Interviewer: The target is the large ribosomal RNA subunit accumulation protein YceD from Natronocella acetinitrilica.

Target sequence: MTSLSPPATVDVARWLDQRREVLGVLPVAGMARLCELLTDDRGSVDVALKLGRDIGRRPVISGELHLNVWLLCQRCLQAFEWRATLPVSIGIVASEAEAEALPESLDPLIVDDGELRLHALIEDEVILGLPIVARHPDEVGCLKAPRSKSQPQAESKPNPFAALESLKRRDD

Starting minibinder: NKKLYFFLETGDIILLLIIEGNKLTAYMQTEYKLIKLKYSVEINEYLKKKLIKKLERQGFKLIR

This is the structural model for those sequences.
């Protein structure tokens, strides 16, 4: 039996007890914050996550997100499909103190009421995984002129990089 | 007073990311122009902490 979509929230204790994977597909169209970063709401996130315990017996979410979204190429200003596989390795903790005790290999997630907000977590992970500067994997997909001419319209706001130059010198 | 600035110079571009409160904004500077990337998103504390760690691992430098 295939699950058509992962649940929006999960009881952590029950998930641990059931020892089953959360499998399914979430449409990008339902992820409002993510869609603000995309050209449109096409795409999906294939979820394959499980909750287990590590050597220290702490709850750990592990698995992968396989996704496709449509991004605006910053070189040619045309939309393209971007595909990725994002690894997930998250330690569930109840407090900041417990988060500080996690090994570096685990990202802490504080769940203090036993309820995991799974769709929001998945959206966060996808947002984190997006490239800061999106471009076609190679220039074959870019039918426009070379990179130096693909800049968006210049802004008239103050140049924040001028402030950085002052800070970088730091008069010693 | 809660602005965090991260910058990275890679190749012939400079990336500037600004985290202020619950908002992330990104800029890219090329040889001739400053470009505001349309990268403005609400971030929660979980995403913020992971983003800061990701930026530091990728060589971004924190400036105050």
């Amino acid at each position: 039996m295939t699950s058509l979509s992962p649940p929006a929230t999960v009881d952590v204790a029950r998930w641990l007890d059931q020892r089953r994977e959360v499998l399914g597909v979430l449409p990008v169209a339902g992820m409002a914050r993510l869609c603000e970063l995309l050209t449109d709401d096409r795409g999906s996130v294939d979820v394959a996550l499980k909750l287990g315990r590590d050597i220290g017996r702490r709850p750990v979410i592990s698995g992968e997100l396989h996704l496709n979204v449509w991004l605006l190429c910053q070189r040619c200003l045309q939309a393209f499909e971007w595909r990725a596989t994002l690894p997930v390795s998250i330690g569930i903790v109840a407090s900041e103190a417990e988060a500080e005790a996690l090994p570096e290999s685990l990202d802490p997630l504080i769940v203090d009421d036993g309820e995991l907000r799974l769709h929001a977590l998945i959206e966060d992970e996808v947002i984190l995984g997006l490239p800061i500067v999106a471009r076609h994997p190679d220039e074959v997909g870019c039918l426009k002129a070379p990179r130096s001419k693909s800049q968006p319209q210049a802004e008239s706001k103050p140049n924040p990089f001028a402030a950085l130059e002052s800070l970088k010198r730091r008069d010693d | 007073n809660k602005k965090l600035y991260f910058f990275l110079e890679t190749g012939d571009i400079i990336l500037l990311l600004i985290i202020e409160g619950n908002k992330l904004t990104a800029y890219m500077q090329t040889e001739y122009k400053l470009i505001k990337l349309k990268y403005s998103v609400e971030i929660n504390e979980y995403l913020k902490k992971k983003l800061i760690k990701k930026l530091e691992r990728q060589g971004f430098k924190l400036i105050r």

Designer: Nothing here has been assayed, so every structure and every effect on binding is a model's prediction.

Interviewer: Is the mutant with N44F and K54V predicted to bind more strongly than the starting design, or more weakly?

Designer: Neither; it comes out about equal, though in a different pose. N44 hydrogen-bonds to target D124, whereas F44 lies against target K168 and R169. K54 hydrogen-bonds to the backbone of target L128, which valine's side chain cannot do. The starting design stays.

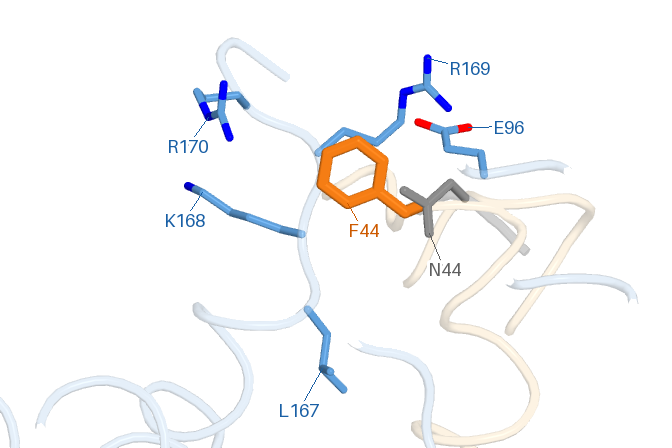
N44F near target K168 and R169, with the old binder laid onto the new pose, the old side chain gray, the new one orange and target residues blue. Here and below, any dashes link polar atoms that lie close in one sampled model; the text goes by what most predictions agree on, which may be fewer bonds.

Interviewer: Does the model expect better binding with E42I, K50E and F60M?

Designer: No, far worse, with no reliable pose. K50 forms salt bridges with target D107 and E125, so a glutamate there would plausibly be repelled. However, E42's hydrogen bond to the target's R33, made through the backbone, and F60's packing on target I132 may also be disturbed.

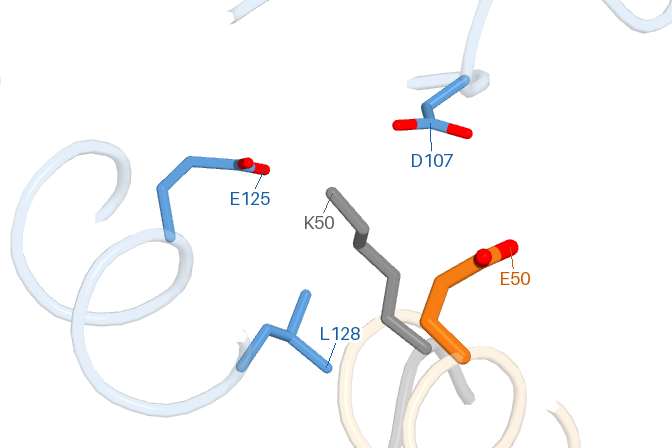
K50E with target D107, E125 and L128.

Interviewer: Would K36R with V41I make a stronger or a weaker candidate?

Designer: Much stronger, by prediction, and it becomes the best design so far. V41 touches target L37, while the longer isoleucine also reaches E36 and I127, probably filling the space between those helices better. K36 sits near a like charge, target K157, whereas R36 just grazes target L77. Either change could contribute, and the gain comes despite some lost packing elsewhere.

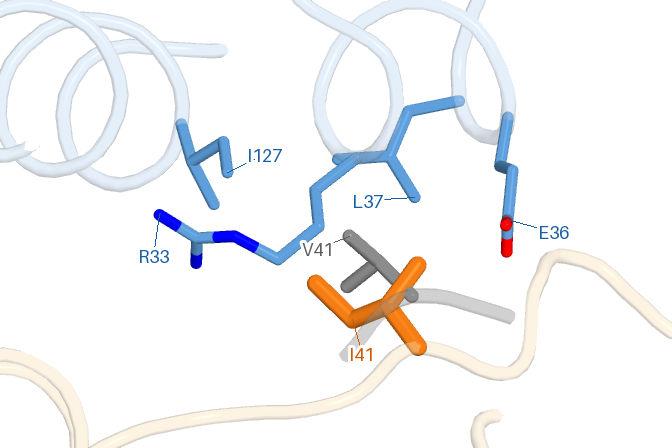
V41I with target R33, E36, L37 and I127.

Interviewer: Is a mutant with K49Y, L51A and L55I computed to be stronger or weaker than the best design so far?

Designer: Far weaker, and the model cannot place it with confidence. Tyrosine cannot keep K49's salt bridge to target E96, and alanine offers much less surface than L51 to target L128. Either loss could matter. L55 only brushes target I132.

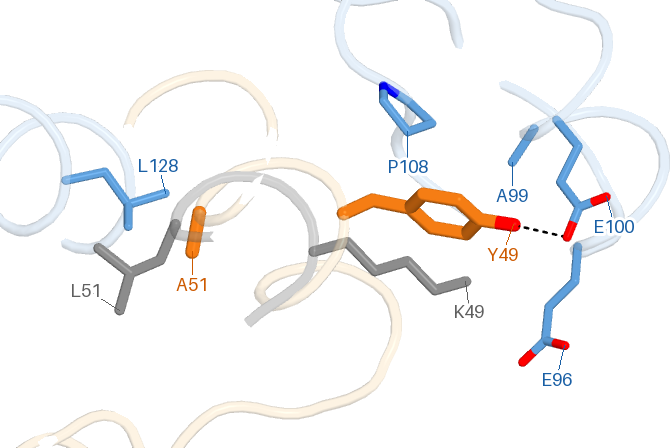
K49Y and L51A with target E96, P108 and L128.

Interviewer: Do I14F, K50F and K54L improve predicted binding?

Designer: No, it is far worse, without a dependable pose. K50's salt bridges and K54's hydrogen bonds to the backbone of target L128 and L130 need a polar tip, which phenylalanine and leucine lack. Replacing I14 with a ring might also crowd target F161.

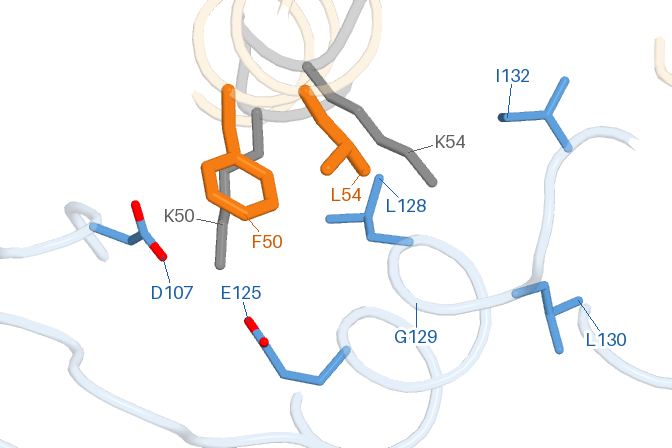
K50F and K54L with target D107, E125, L128 and L130.

Interviewer: Would Y46I with K50Y be a stronger candidate or a weaker one?

Designer: Much weaker, the model suggests, and no convincing pose emerges. Y46 nestles among target I90, P108, L109 and L121 and hydrogen-bonds to E125. Isoleucine has neither that reach nor the hydroxyl, and tyrosine at 50 removes the charge facing target D107 and E125.

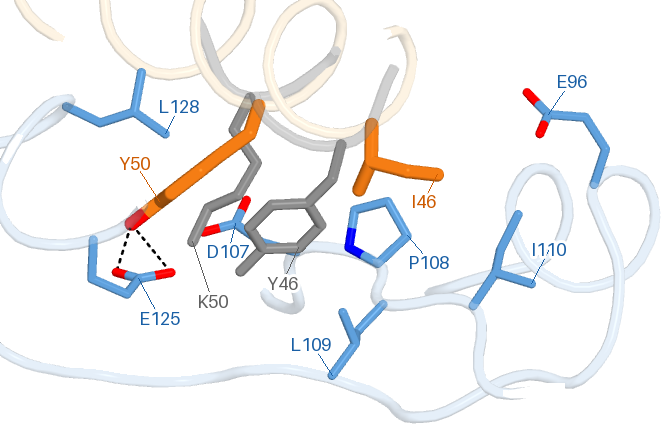
Y46I and K50Y with target D107, P108, L109 and E125.

Interviewer: Which describes the prediction for Y46R with Q58E, a stronger binder or a weaker one?

Designer: A stronger one, so this is now the best design so far. Arginine gives up much of the tyrosine's packing but keeps target L109, forms salt bridges with D107 and E125, and hydrogen-bonds to the backbone of P108. Position 58 hardly meets target I132 before or after. I suspect the arginine's match to this acidic patch, though the changes come together.

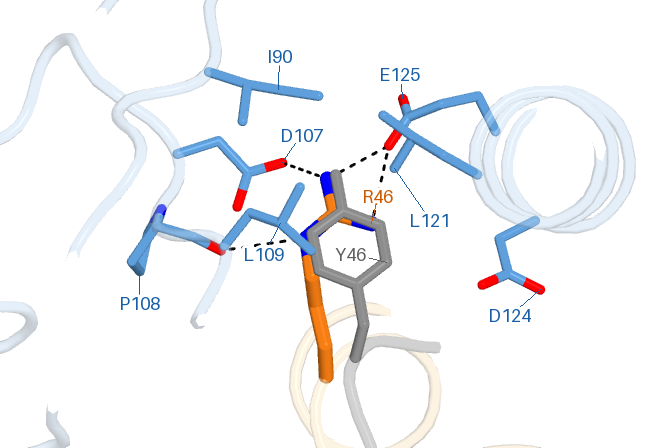
Y46R with target D107, P108, L109 and E125.

Interviewer: Is binding expected to improve with Y5I, L16V and L55M?

Designer: No, it worsens, and the pose shifts. Position 5 moves from target L167 to K168, the shorter V16 leaves target P160 and F161 for L164, and M55 has less hold on target I132 than leucine. Binder I14 and Y27 also lose target F161, so a loosened grip on that ring may be the cost.

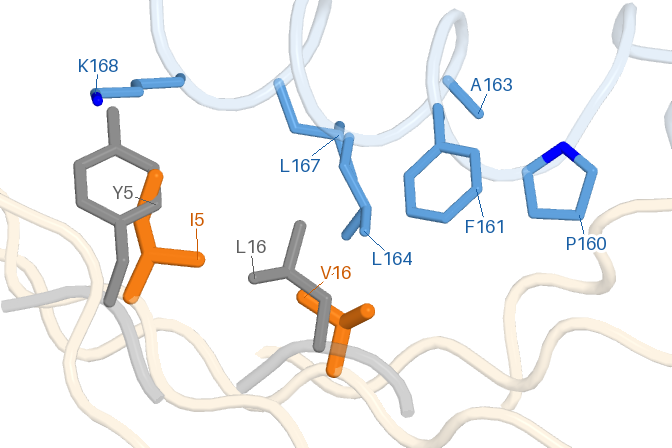
L16V and Y5I with target P160, F161, L164, L167 and K168.

Interviewer: Would F7M, I14V and R46K give a stronger or a weaker candidate?

Designer: A far weaker one in the model, with no trustworthy pose. Lysine keeps the charge, but may not bridge target D107, E125 and the P108 backbone as arginine's broad tip does. The other changes alter F7's packing on target L164 and trim I14 beside target F161, so the cause is unresolved.

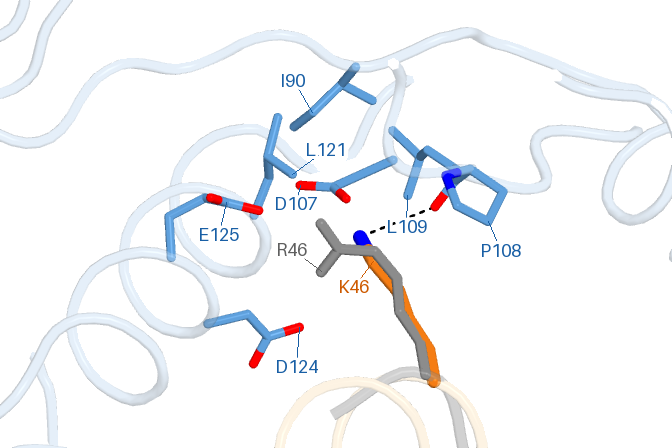
R46K with target D107, P108, L109 and E125.

Interviewer: Is the R46F and L55N mutant predicted to be stronger or weaker?

Designer: Far weaker, and its placement is uncertain. Phenylalanine offers the target's acidic patch neither arginine's charge nor tyrosine's hydroxyl. Asparagine also puts a polar group where L55 rests against target I132.

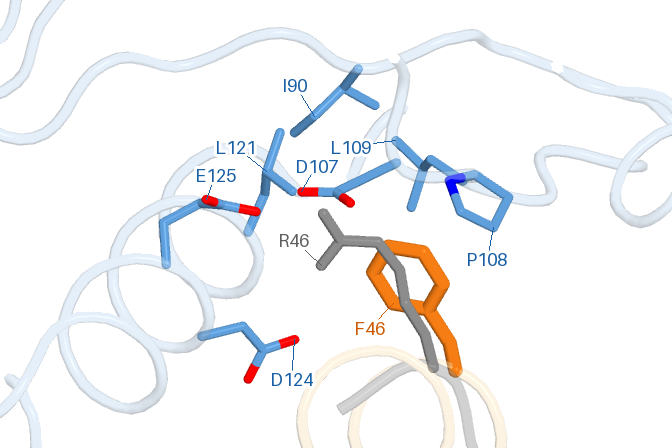
R46F with target D107, L109 and E125.

Interviewer: Does the model favor binding with R46H and K54N?

Designer: No, it is far worse, and the model settles on no firm pose. Both replacements can hydrogen-bond, but both are shorter. Histidine, usually neutral, may fail to span target D107 and E125, and asparagine may fall short of the target backbone at L128 and L130.

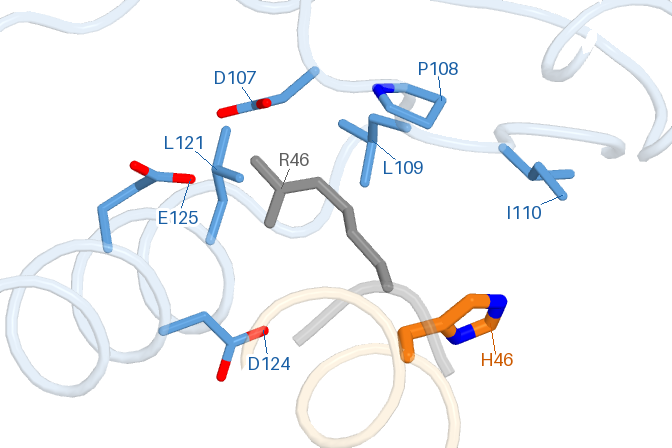
R46H with target D107, P108 and E125.

Interviewer: Would T10K, I35P and K38L strengthen the candidate or weaken it?

Designer: Neither; it is predicted to be about equivalent and is not kept. P35 retains I35's contact with target P160 and F161 but drops N159. L38 finds target Q74, where lysine has no steady partner, and K10 loses threonine's faint touch on target V133 and R135. Gains and losses elsewhere may cancel too.

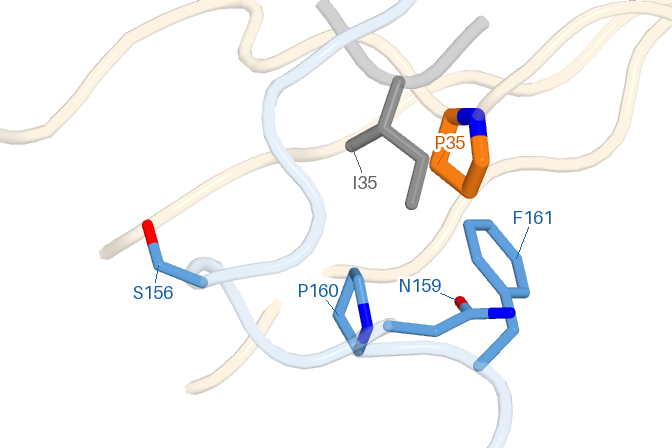
I35P with target N159, P160 and F161.

Interviewer: Is the computed binding stronger or weaker with L16K and I63H?

Designer: Weaker, with a shifted pose. L16 covers target P160 and F161, and I63 covers target L164 and L167. Neither replacement keeps a lasting contact, which suggests that this hydrophobic stretch prefers nonpolar partners.

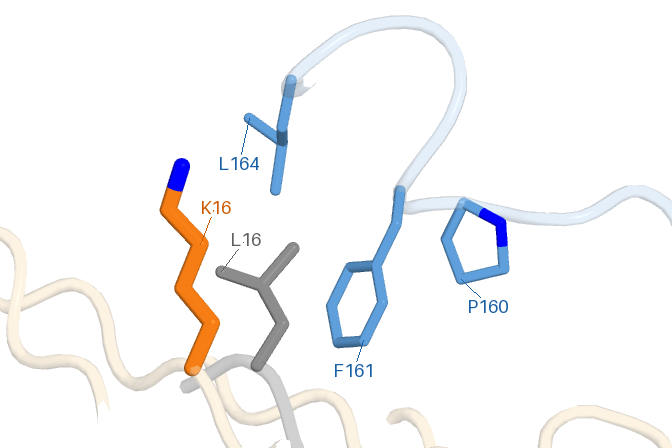
L16K with target P160, F161 and L164.

Interviewer: Do T10S and I41V give better predicted binding?

Designer: No, far worse. Valine touches target R33, E36 and L37 but loses I127, and binder I35 comes off target P160 and F161. Position 10 is marginal either way, with serine just skimming target R135. Together with the earlier V41I mutant, this points to isoleucine's extra reach, although neither tests it alone.

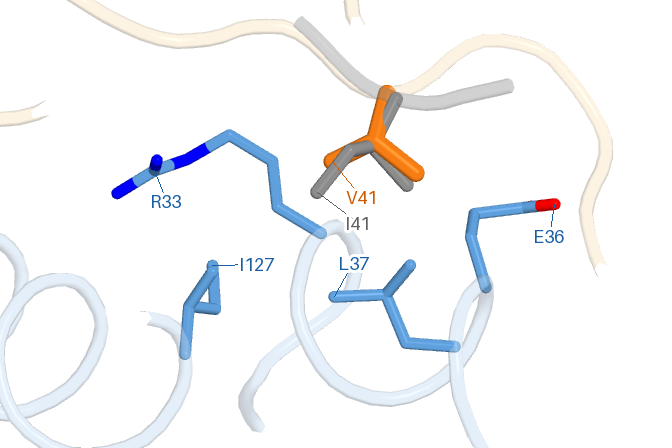
I41V with target R33, E36, L37 and I127.

Interviewer: Would Q29E, Y39Q and L55E make a stronger or a weaker candidate?

Designer: Much weaker, according to the model. E29 still meets target F161 and E55 still meets target I132, but placing charges against hydrophobic side chains probably costs them favorable contact with water. Position 39 trades target L37 for E36, and binder Y5 loses target L167.

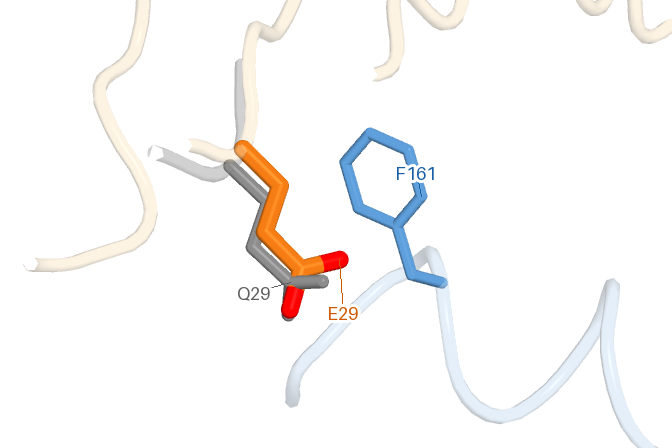
Q29E with target F161.

Interviewer: How is the N22F, E42P and R64N mutant predicted to compare, stronger or weaker?

Designer: Far weaker. Proline touches target R33 but loses E42's backbone hydrogen bond there; it has no amide hydrogen and may distort the strand. Binder I35 also slips off target P160 and F161. Position 22 has no regular target contact either way, and position 64 only grazes the target's tail.

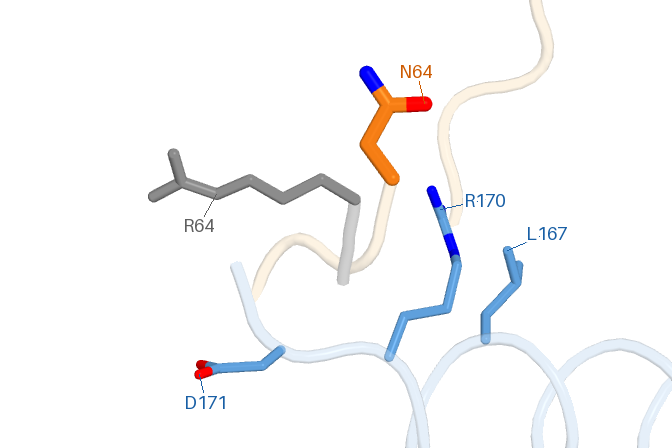
R64N with target L167, R170 and D171.

Interviewer: Should we expect better binding from R46S and L51M?

Designer: No, the prediction is far worse, and the pose moves. Serine scarcely reaches target P108, and arginine's salt bridges are gone. M51 still lies against target L128, so position 46 is the likelier cause, though binder I35 and I41 lose contacts as well.

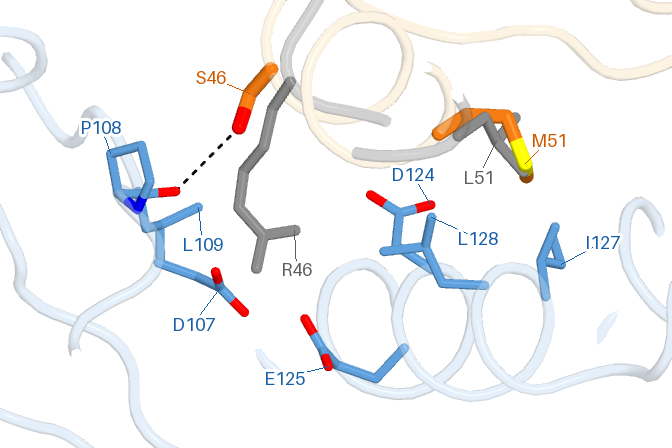
R46S and L51M with target D107, P108, E125 and L128.

Interviewer: Would F7Y, E42D and L51Y yield a stronger or a weaker candidate?

Designer: Stronger, by prediction, and it takes over as the best design so far. Y7 keeps target L164 and adds K168, while Y51 keeps target L128 and adds I132. D42 preserves the backbone hydrogen bond to target R33. The tyrosines plausibly help by widening existing contacts, but no single change can be credited.

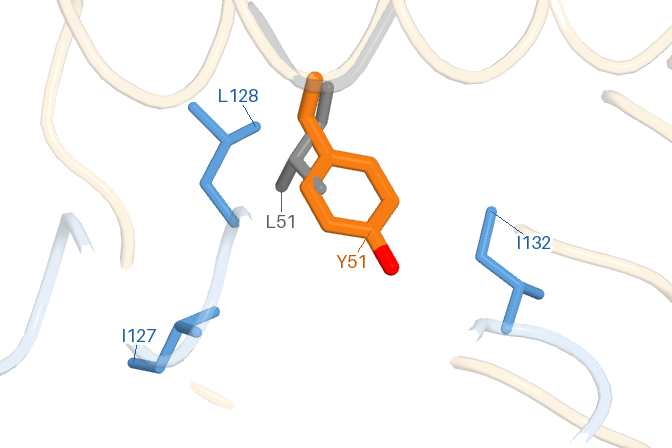
L51Y with target I127, L128 and I132.

Interviewer: Is a mutant with L37N and I63Y modelled as stronger or weaker?

Designer: Neither; it is about the same and is not carried forward. Binder position 37 has no consistent target contact before or after. Y63 keeps target L164 and L167 and adds K168 and D171, and binder Y7 and T10 gain hydrogen bonds. The contacts do not explain why this brings no benefit.

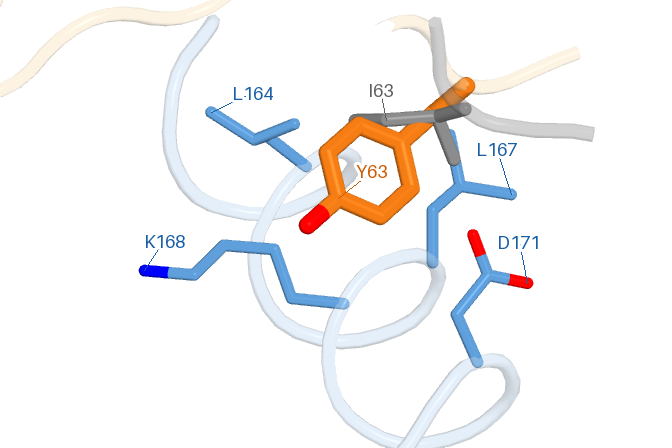
I63Y with target L164, L167, K168 and D171.

Interviewer: Which design is best overall?

Designer: The one carrying F7Y, K36R, V41I, E42D, Y46R, L51Y and Q58E. It is predicted to bind far better than the start, with a confidently modelled interface.

Final sequence: NKKLYFYLETGDIILLLIIEGNKLTAYMQTEYKLIRLKYSIDINERLKKKYIKKLEREGFKLIR

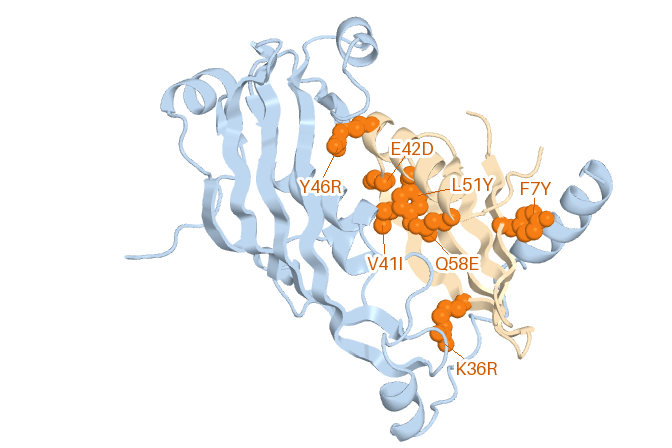
The whole final complex, with the target pale blue, the binder pale orange and the side chains that differ from the start as orange spheres.

Interviewer: What does this target want from a binder?

Designer: The predictions favor long, positively charged side chains on the binder's helix: R46 and K50 against target D107 and E125, K49 against E96, and K54 reaching the backbone of L128 and L130. Beside them, binder L47, Y51 and F60 cover the hydrophobic surface of target L128 and I132.

On the binder's strands, they favor isoleucine at 41, reaching target L37 and I127, and an intact backbone hydrogen bond from 42 to target R33. Binder I14, L16, Y27 and I35 supply nonpolar surface around target P160 and F161, while Y5, Y7 and I63 cover target L164 and L167.

They discourage removing the charge at 50, replacing arginine at 46, shortening 16 or 41, putting proline at 42, and placing charges against the hydrophobic patches. Because every mutant combines changes, these preferences are inferences, and extra contacts alone do not guarantee a better prediction.